Side-chain changes in a minibinder against a bacterial Roadblock/LC7 protein

The starting design was a helical minibinder of 90 residues, modelled with its second and third helices lying against a bacterial Roadblock/LC7 domain-containing protein. All structures and binding effects described here were computed, and none was measured in a laboratory.

Target sequence: MAVVTKVEQMNGVLRNLSHSSADIIGSAILTSDGFVVASMLPAELNEEMISAMAATLLGAGEQIANEVVKSSLEQAFVKAKEGYVFVNAITEHEVLLILTTSRVKLGLIFMEARKRSEELLKVL

Starting binder sequence: MSPRERRRVRRRYGRVLRQLEARLRRLAAAANQLTPKDKRFEHLLLGHMIPVARRVLAEPDAEIMAQDAESLERQVDAVAENLQEKIDAL

The predicted pose of the binder on its target:
């Protein structure tokens, strides 16, 4: 127990996030370029396609925030009929991806994303 | 990693990344045969991925460059398969 890898610590944070609500379908930590650092996405989902698409959303959001609001992106999300996709900045280089059902309480996800990002800052 | 190993890794993955960029551009051209909605989606996705390939090529840490190049290759494979499925469905 004296040595826990960064990956193991990150997986622990993602596991705790999953346990906070049954409406969380999955989550992952990505680089800002969209490369997977750690993942708890369901095996039936195409992780590579999801991560590439999440990075595309992040890039567009970052450009809008910088050009229009003149500040750094903190969060972007997509609300669809049957669920949400959240992309939340952890550091300048890492983001937290969260997939949820449409039933999720937004306040819970915003609180969890903040809490888990703070925990991840200690690991990353 | 010795300086010799670092140079070897950079040459290998430099070639891989240039080939991935060329492949991404060919995928973008192939997407031109899709419906307007699907074409727009593919060009948005591929337009993001091409700059990523260039950033990985410029990565100063050879180990990170190698890891990211392999991750990008898997992403390009997945994107290519998805695109081909859309083409086959026309």
């Amino acid at each position: 127990m004296a040595v826990v890898t960064k990956v193991e610590q990150m997986n622990g944070v993602l596991r705790n996030l999953s346990h906070s609500s049954a409406d969380i379908i999955g989550s992952a930590i990505l680089t800002s370029d969209g490369f997977v650092v750690a993942s708890m996405l369901p095996a039936e989902l195409n992780e590579e396609m999801i991560s590439a698409m999440a990075a595309t959303l992040l890039g567009a959001g970052e450009q809008i925030a910088n050009e229009v609001v003149k500040s750094s992106l903190e969060q972007a999300f997509v609300k669809a009929k049957e669920g949400y996709v959240f992309v939340n900045a952890i550091t300048e280089h890492e983001v937290l991806l969260i997939l949820t059902t449409s039933r999720v309480k937004l306040g819970l996800i915003f609180m969890e994303a903040r809490k888990r990002s703070e925990e991840l800052l200690k690991v990353l | 990693m010795s300086p010799r190993e670092r140079r070897r890794v950079r040459r290998r993955y430099g070639r891989v990344l240039r080939q991935l960029e060329a492949r991404l551009r060919r995928l973008a051209a192939a997407a031109n045969q899709l419906t307007p909605k699907d074409k727009r989606f593919e060009h948005l996705l591929l337009g993001h991925m091409i700059p990523v390939a260039r950033r990985v090529l410029a990565e100063p840490d050879a180990e990170i460059m190698a890891q990211d190049a392999e991750s990008l290759e898997r992403q390009v494979d997945a994107v290519a398969e998805n695109l081909q499925e859309k083409i086959d469905a026309l």

The site combined a target loop, carrying D33, G34 and F35, with a helical stretch from E48 to T56. On binder helix 2, F41, L44, L45 and H48 covered target A52, M53, A55 and T56, while binder R55 formed a salt bridge with target D33. Binder V52, V56, D68, S71 and L72 gathered around the ring of target F35. On helix 3, Q75 reached both the target loop and helix, R74 paired with target E48, and A78, V79 and N82 lay against target M49.

A script chose the changes, all in the binder. Each variant was made from the best design so far, called the incumbent, and compared with it.

The first variant combined F41Y in helix 2 with Q75Y in helix 3, and was predicted to be strongly deleterious. F41 had rested on target M53. Q75 had hydrogen-bonded to the backbone of target G34 and to S51, while touching F35, E48 and A52. The variant could not be placed reliably on the target, so its new contacts were unknown. A tyrosine ring might have crowded the space around position 75, but the added hydroxyl at 41 could also have contributed.

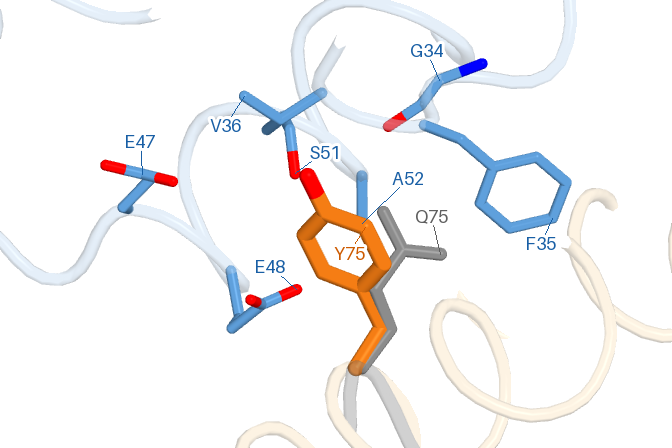
Q75Y laid onto the earlier design's pose near target G34, F35, E48, S51 and A52, with the old side chain gray, the new one orange and target residues blue. Each close-up shows one of several predicted models, with close polar atoms joined by dashes; some don't hold up in repeat predictions, and the text doesn't count them.

Q75N, which shortened the amide side chain by one carbon, was predicted to be neutral. Asparagine kept the hydrogen bond to the target G34 backbone but gave up the other contacts of glutamine, and binder R74 lost its salt bridge to target E48. This suggested that the backbone bond was the more useful interaction. The starting design remained the incumbent.

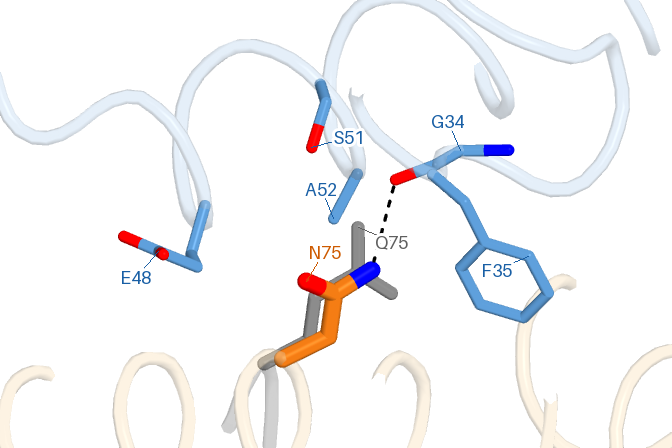
Q75N beside target G34, F35, E48, S51 and A52.

For L72V in helix 3, the predicted effect was deleterious. Both leucine and valine touched target F35, so the contacts alone did not explain the difference. Valine is shorter and less suited to helices, and may have supported the ring less well.

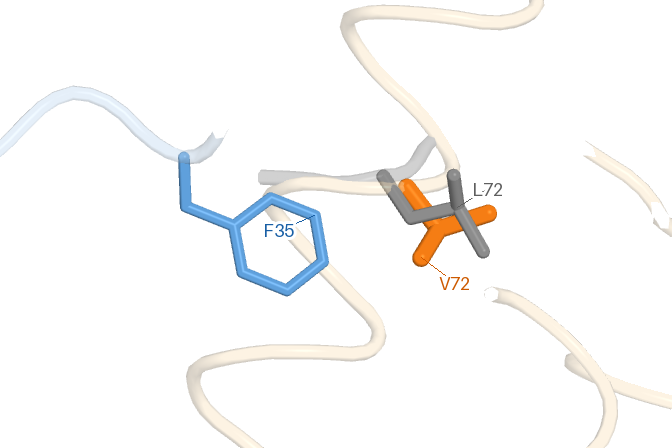
L72V beside target F35.

V52Y in helix 2 was predicted to be strongly deleterious. Valine had fitted against target D33 and F35, whereas the tyrosine variant yielded no dependable bound structure. The likely reading was that a large aromatic group had too little room so close to the target loop.

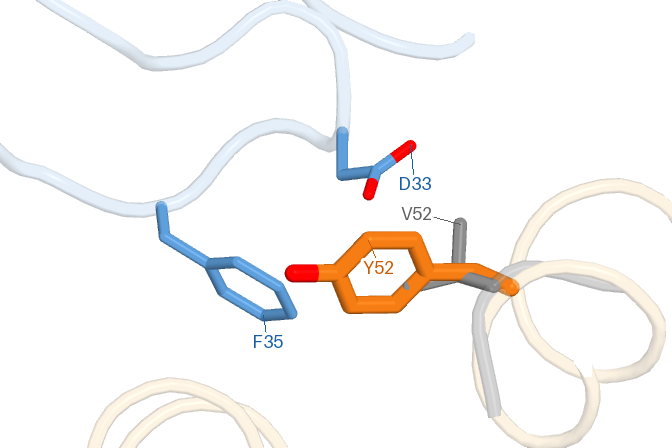
V52Y laid onto the earlier design's pose, with target D33 and F35.

Together, L44S and Q75L were predicted to be deleterious. Serine only grazed target T56, which leucine had covered. L75 still touched target F35, E48 and A52, but its hydrocarbon side chain could not hydrogen-bond to G34 or S51. Binder R74 also let go of target E48, and binder A78 of target M49. The cost could have come from either change or both.

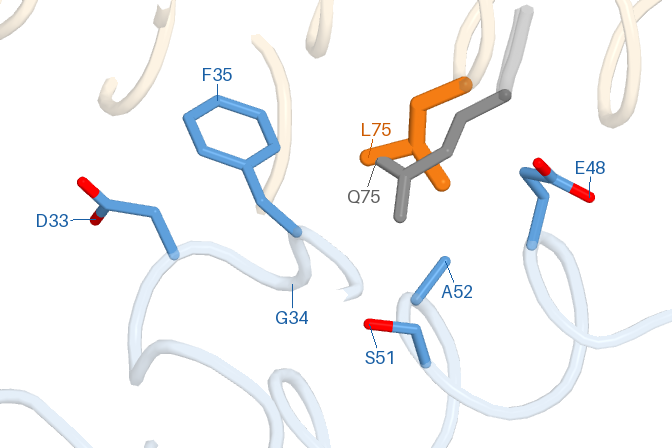
Q75L among target D33, G34, F35, E48, S51 and A52.

The variant with L44F and L72R was predicted to be strongly deleterious. The leucines had met target T56 and F35, respectively, and no trustworthy binding arrangement emerged without them. Extra bulk at 44 and a charge in the nonpolar cluster at 72 were both plausible causes.

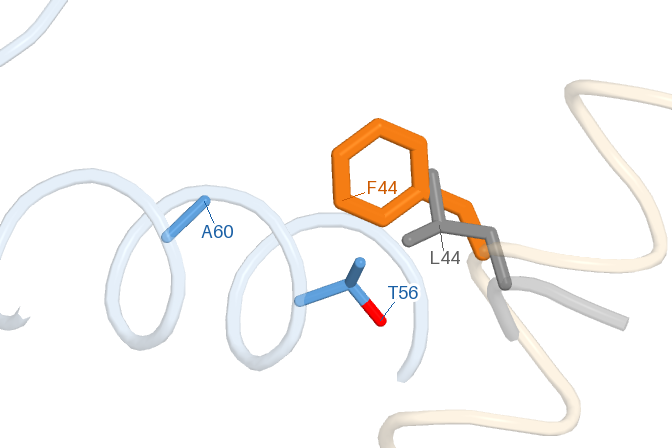
L44F near target T56 and A60.

Pairing L44T with H48K, a turn apart on helix 2, also gave a strongly deleterious prediction. L44 had contacted target T56, and H48 both A55 and T56. The variant's position on the target was uncertain. A smaller polar residue next to a long charged one may have suited this uncharged patch poorly, though their effects were not separated.

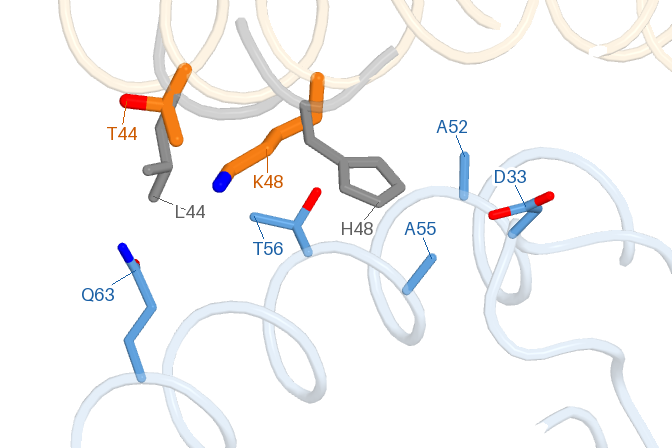
H48K and L44T with target D33, A52, A55, T56 and Q63.

Q75H on its own was predicted to be strongly deleterious, and the modelling did not settle on a credible complex. Histidine can form hydrogen bonds, but its rigid ring may have been unable to reach the target G34 backbone as glutamine and asparagine had. Polarity alone appeared insufficient at this position.

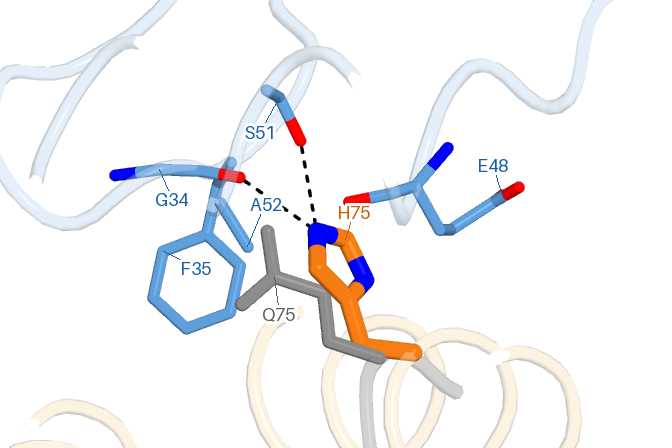
Q75H beside target G34, F35, E48, S51 and A52.

D68N in helix 3 was predicted to be beneficial. Aspartate and asparagine both lay against target F35, so no new contact accounted for the gain. The change kept nearly the same shape while removing a negative charge, which probably made the side chain easier to shield from water beside an aromatic ring. This variant became the incumbent.

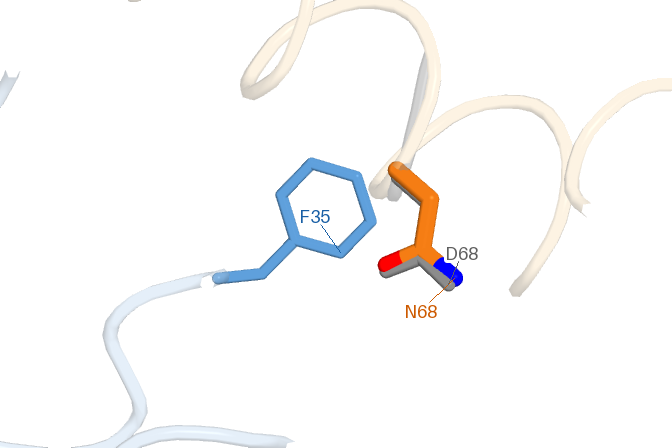
D68N beside target F35.

With N82Y, toward the end of helix 3, the prediction was deleterious. Tyrosine touched target M49 as asparagine had, but contacts along helix 2 shifted. Binder F41 moved from target M53 to M49, binder L44 moved from target T56 to A52 and M53, and binder L45 lost target A52. The larger ring seemed to have nudged the binder into a less favorable position.

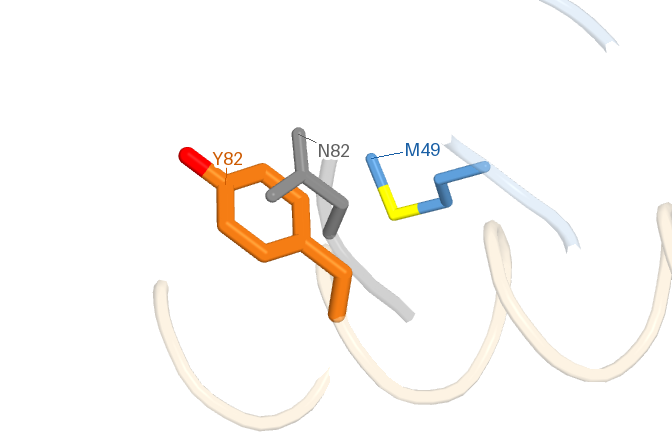
N82Y beside target M49.

V79M, a turn earlier on the same helix, was predicted to be deleterious as well. Contact with target M49 persisted, leaving the reason unclear. The longer, more flexible methionine may have fitted less neatly than compact valine.

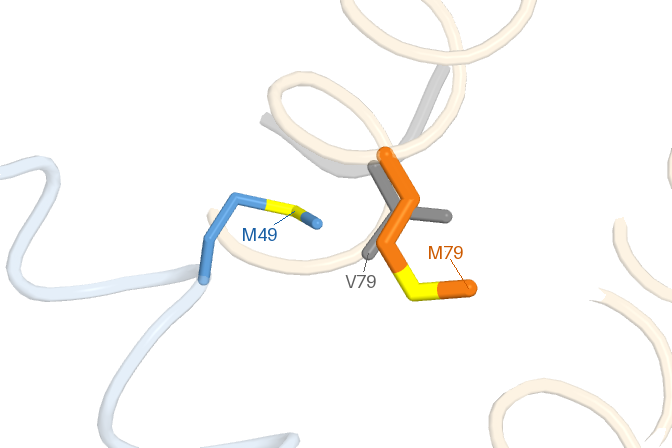
V79M beside target M49.

The conservative change V56I in helix 2 was predicted to be deleterious. Either side chain met target F35, and the contacts offered no explanation. If the space around that ring was already filled, even one additional carbon could have been unwelcome.

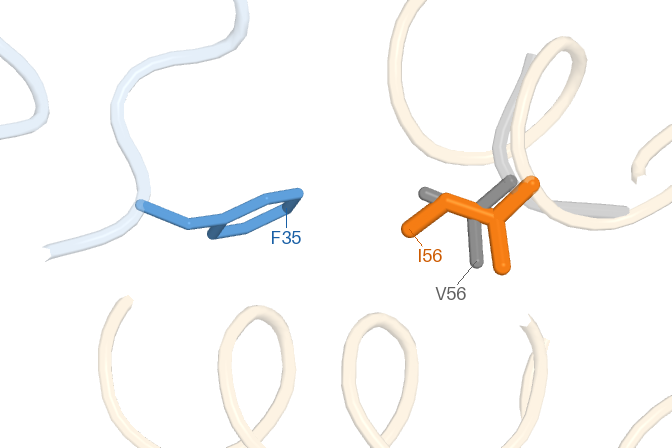
V56I beside target F35.

Combining L45A with R74K had a strongly deleterious predicted effect. L45 had covered target A52 and M53, but alanine left both and only brushed T56. Lysine kept the positive charge at 74 yet scarcely reached target E48, and the salt bridge disappeared. Since the neutral Q75N variant had also lost that bridge, the missing leucine was the likelier cause, although it was not tested alone.

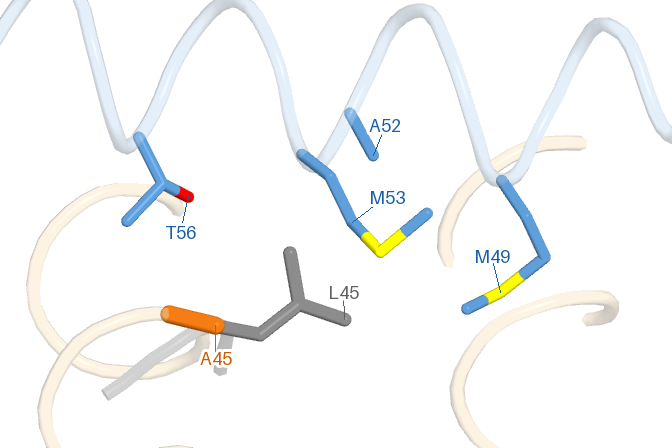
L45A with target M49, A52, M53 and T56.

H48N in helix 2 and Q67R in helix 3 were together predicted to be beneficial. In the incumbent, H48 had touched target A55 and T56 and hydrogen-bonded to the A55 backbone. Asparagine retained only the T56 contact, and binder R74 lay less closely against target E48. Neither residue at 67 engaged the target consistently. The contacts therefore did not explain the gain, and neither change could be credited separately. Both were carried forward with D68N in the new incumbent.

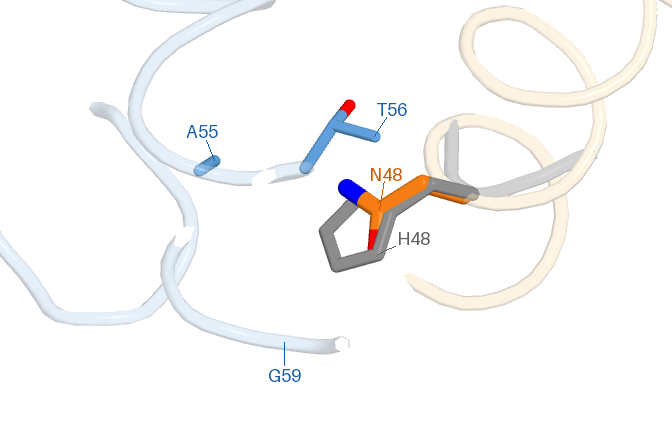
H48N near target A55, T56 and G59.

L57A in helix 2 was predicted to be neutral. Neither leucine nor alanine made lasting contact with the target, which probably explained why trimming this side chain mattered so little. The change was not kept.

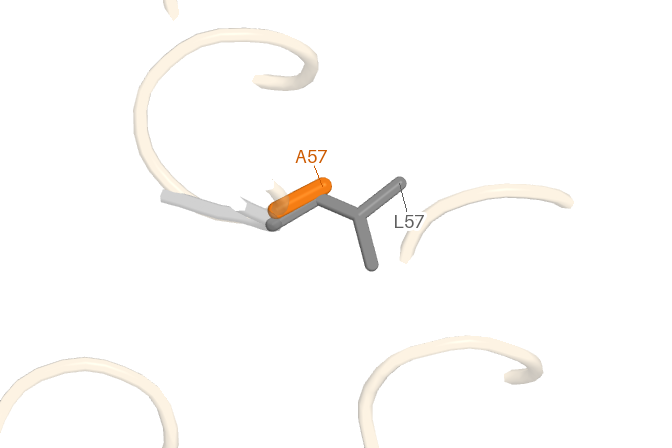
L57A, with no target residue close enough to be drawn.

For A28L in helix 1, the prediction was likewise neutral. The position lay away from the interface before and after, so the added hydrophobic surface had no target residue to meet. The incumbent was unchanged.

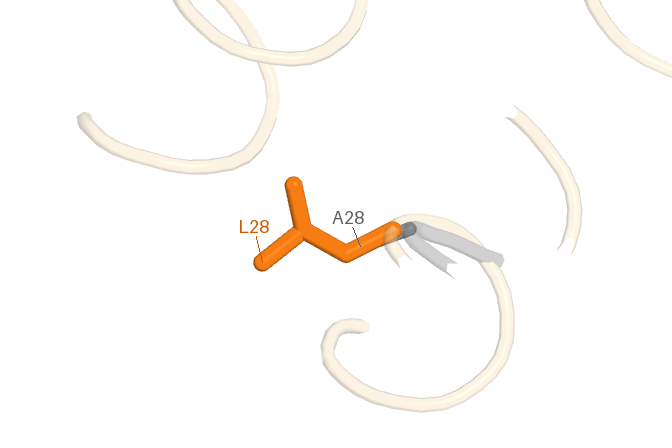
A28L, with no target residue near enough to show.

N68K was predicted to be deleterious. Lysine still touched target F35, while binder Q75 lost contact with target A52. Asparagine had now outperformed both an acidic and a basic residue here, suggesting that a compact, uncharged side chain suited the edge of the ring.

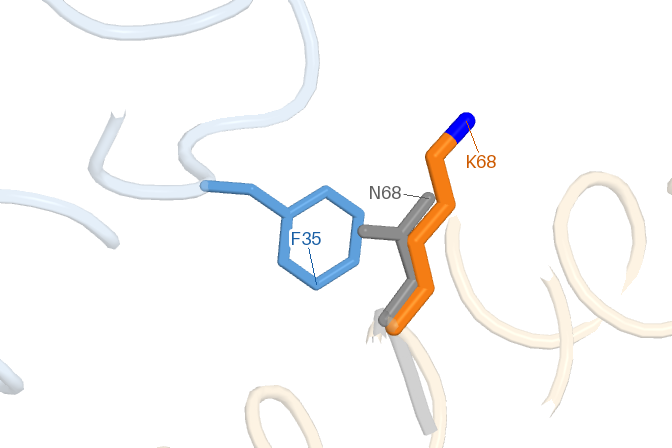
N68K beside target F35.

The pair L45Y and N82H was predicted to be strongly deleterious. Tyrosine contacted target M49 in place of A52 and M53. Histidine stayed on target M49, as asparagine had, and binder Q75 lost target A52. As in the variant containing L45A, a large loss accompanied the departure of position 45 from its usual partners, though the ring at 82 may have shared the blame.

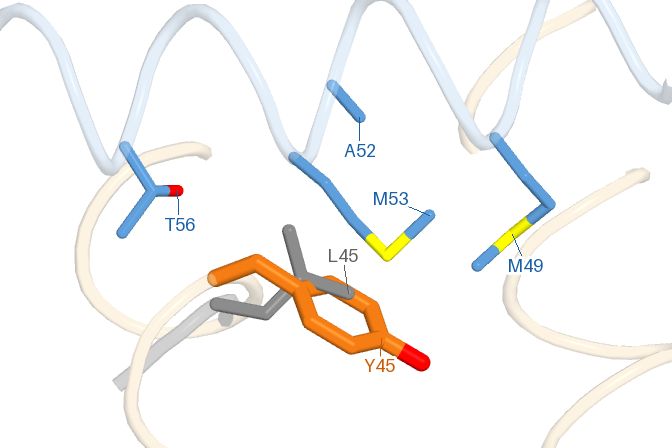
L45Y with target M49, A52, M53 and T56.

N48H, which restored the original histidine, was combined with V79T, and the result was predicted to be deleterious. Histidine added contacts with target D33 and A55 to the one with T56, and hydrogen-bonded to the D33 backbone. Binder S71 gained a hydrogen bond to target E48, and binder R74 lay against that residue again. However, polar threonine made only marginal contact with target M49, binder N82 lost that methionine, and binder Q75 lost its bond to target S51. The new polar contacts apparently did not compensate, but the two changes could not be disentangled.

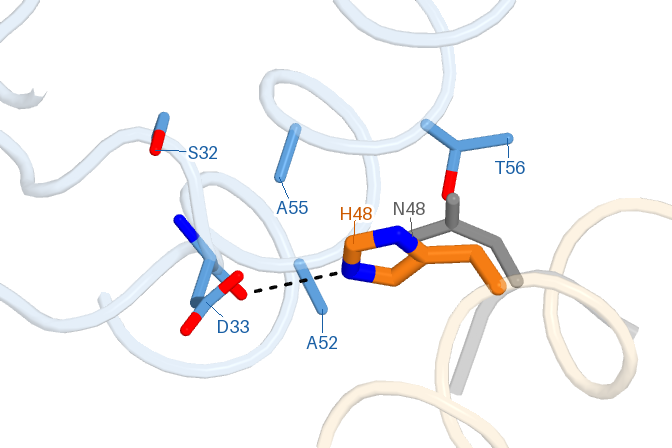
N48H with target S32, D33, A52, A55 and T56.

The best design overall carried H48N, Q67R and D68N. Its predicted binding was far better than that of the start, and its interface was modelled with confidence. Most original contacts remained, binder M49 now touched target A52, and binder R74 was no longer a steady part of the interface.

Final binder sequence: MSPRERRRVRRRYGRVLRQLEARLRRLAAAANQLTPKDKRFEHLLLGNMIPVARRVLAEPDAEIMARNAESLERQVDAVAENLQEKIDAL

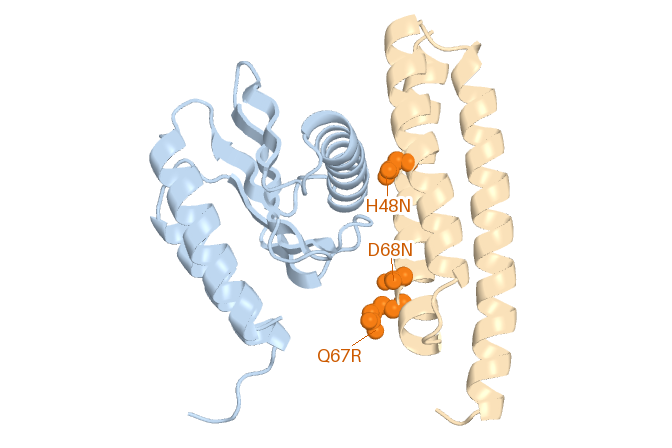
The final complex, with the target pale blue, the binder pale orange and side chains that differ from the start as orange spheres.

For this target, the predictions favored a close, uncharged fit around F35, supplied by binder V52, V56, N68, S71 and L72. They preferred valine at 52 and 56 to the larger residues tried, leucine to valine at 72, and asparagine to either charge at 68. At binder position 75 they favored an amide able to hydrogen-bond to the target G34 backbone. The salt bridge from binder R55 to target D33 was retained but never tested, while that from binder R74 to target E48 appeared dispensable.

Along the target helix, the predictions favored keeping binder F41, L44 and L45 over A52, M53 and T56, and N48 together with R67, although this evidence came entirely from paired changes. Against target M49 they preferred compact binder residues, valine at 79 and asparagine at 82. The changes to avoid, on these predictions, were rings at 52, 75 or 82, added length at 56 or 79, charges beside target F35, and loss of the interface leucines.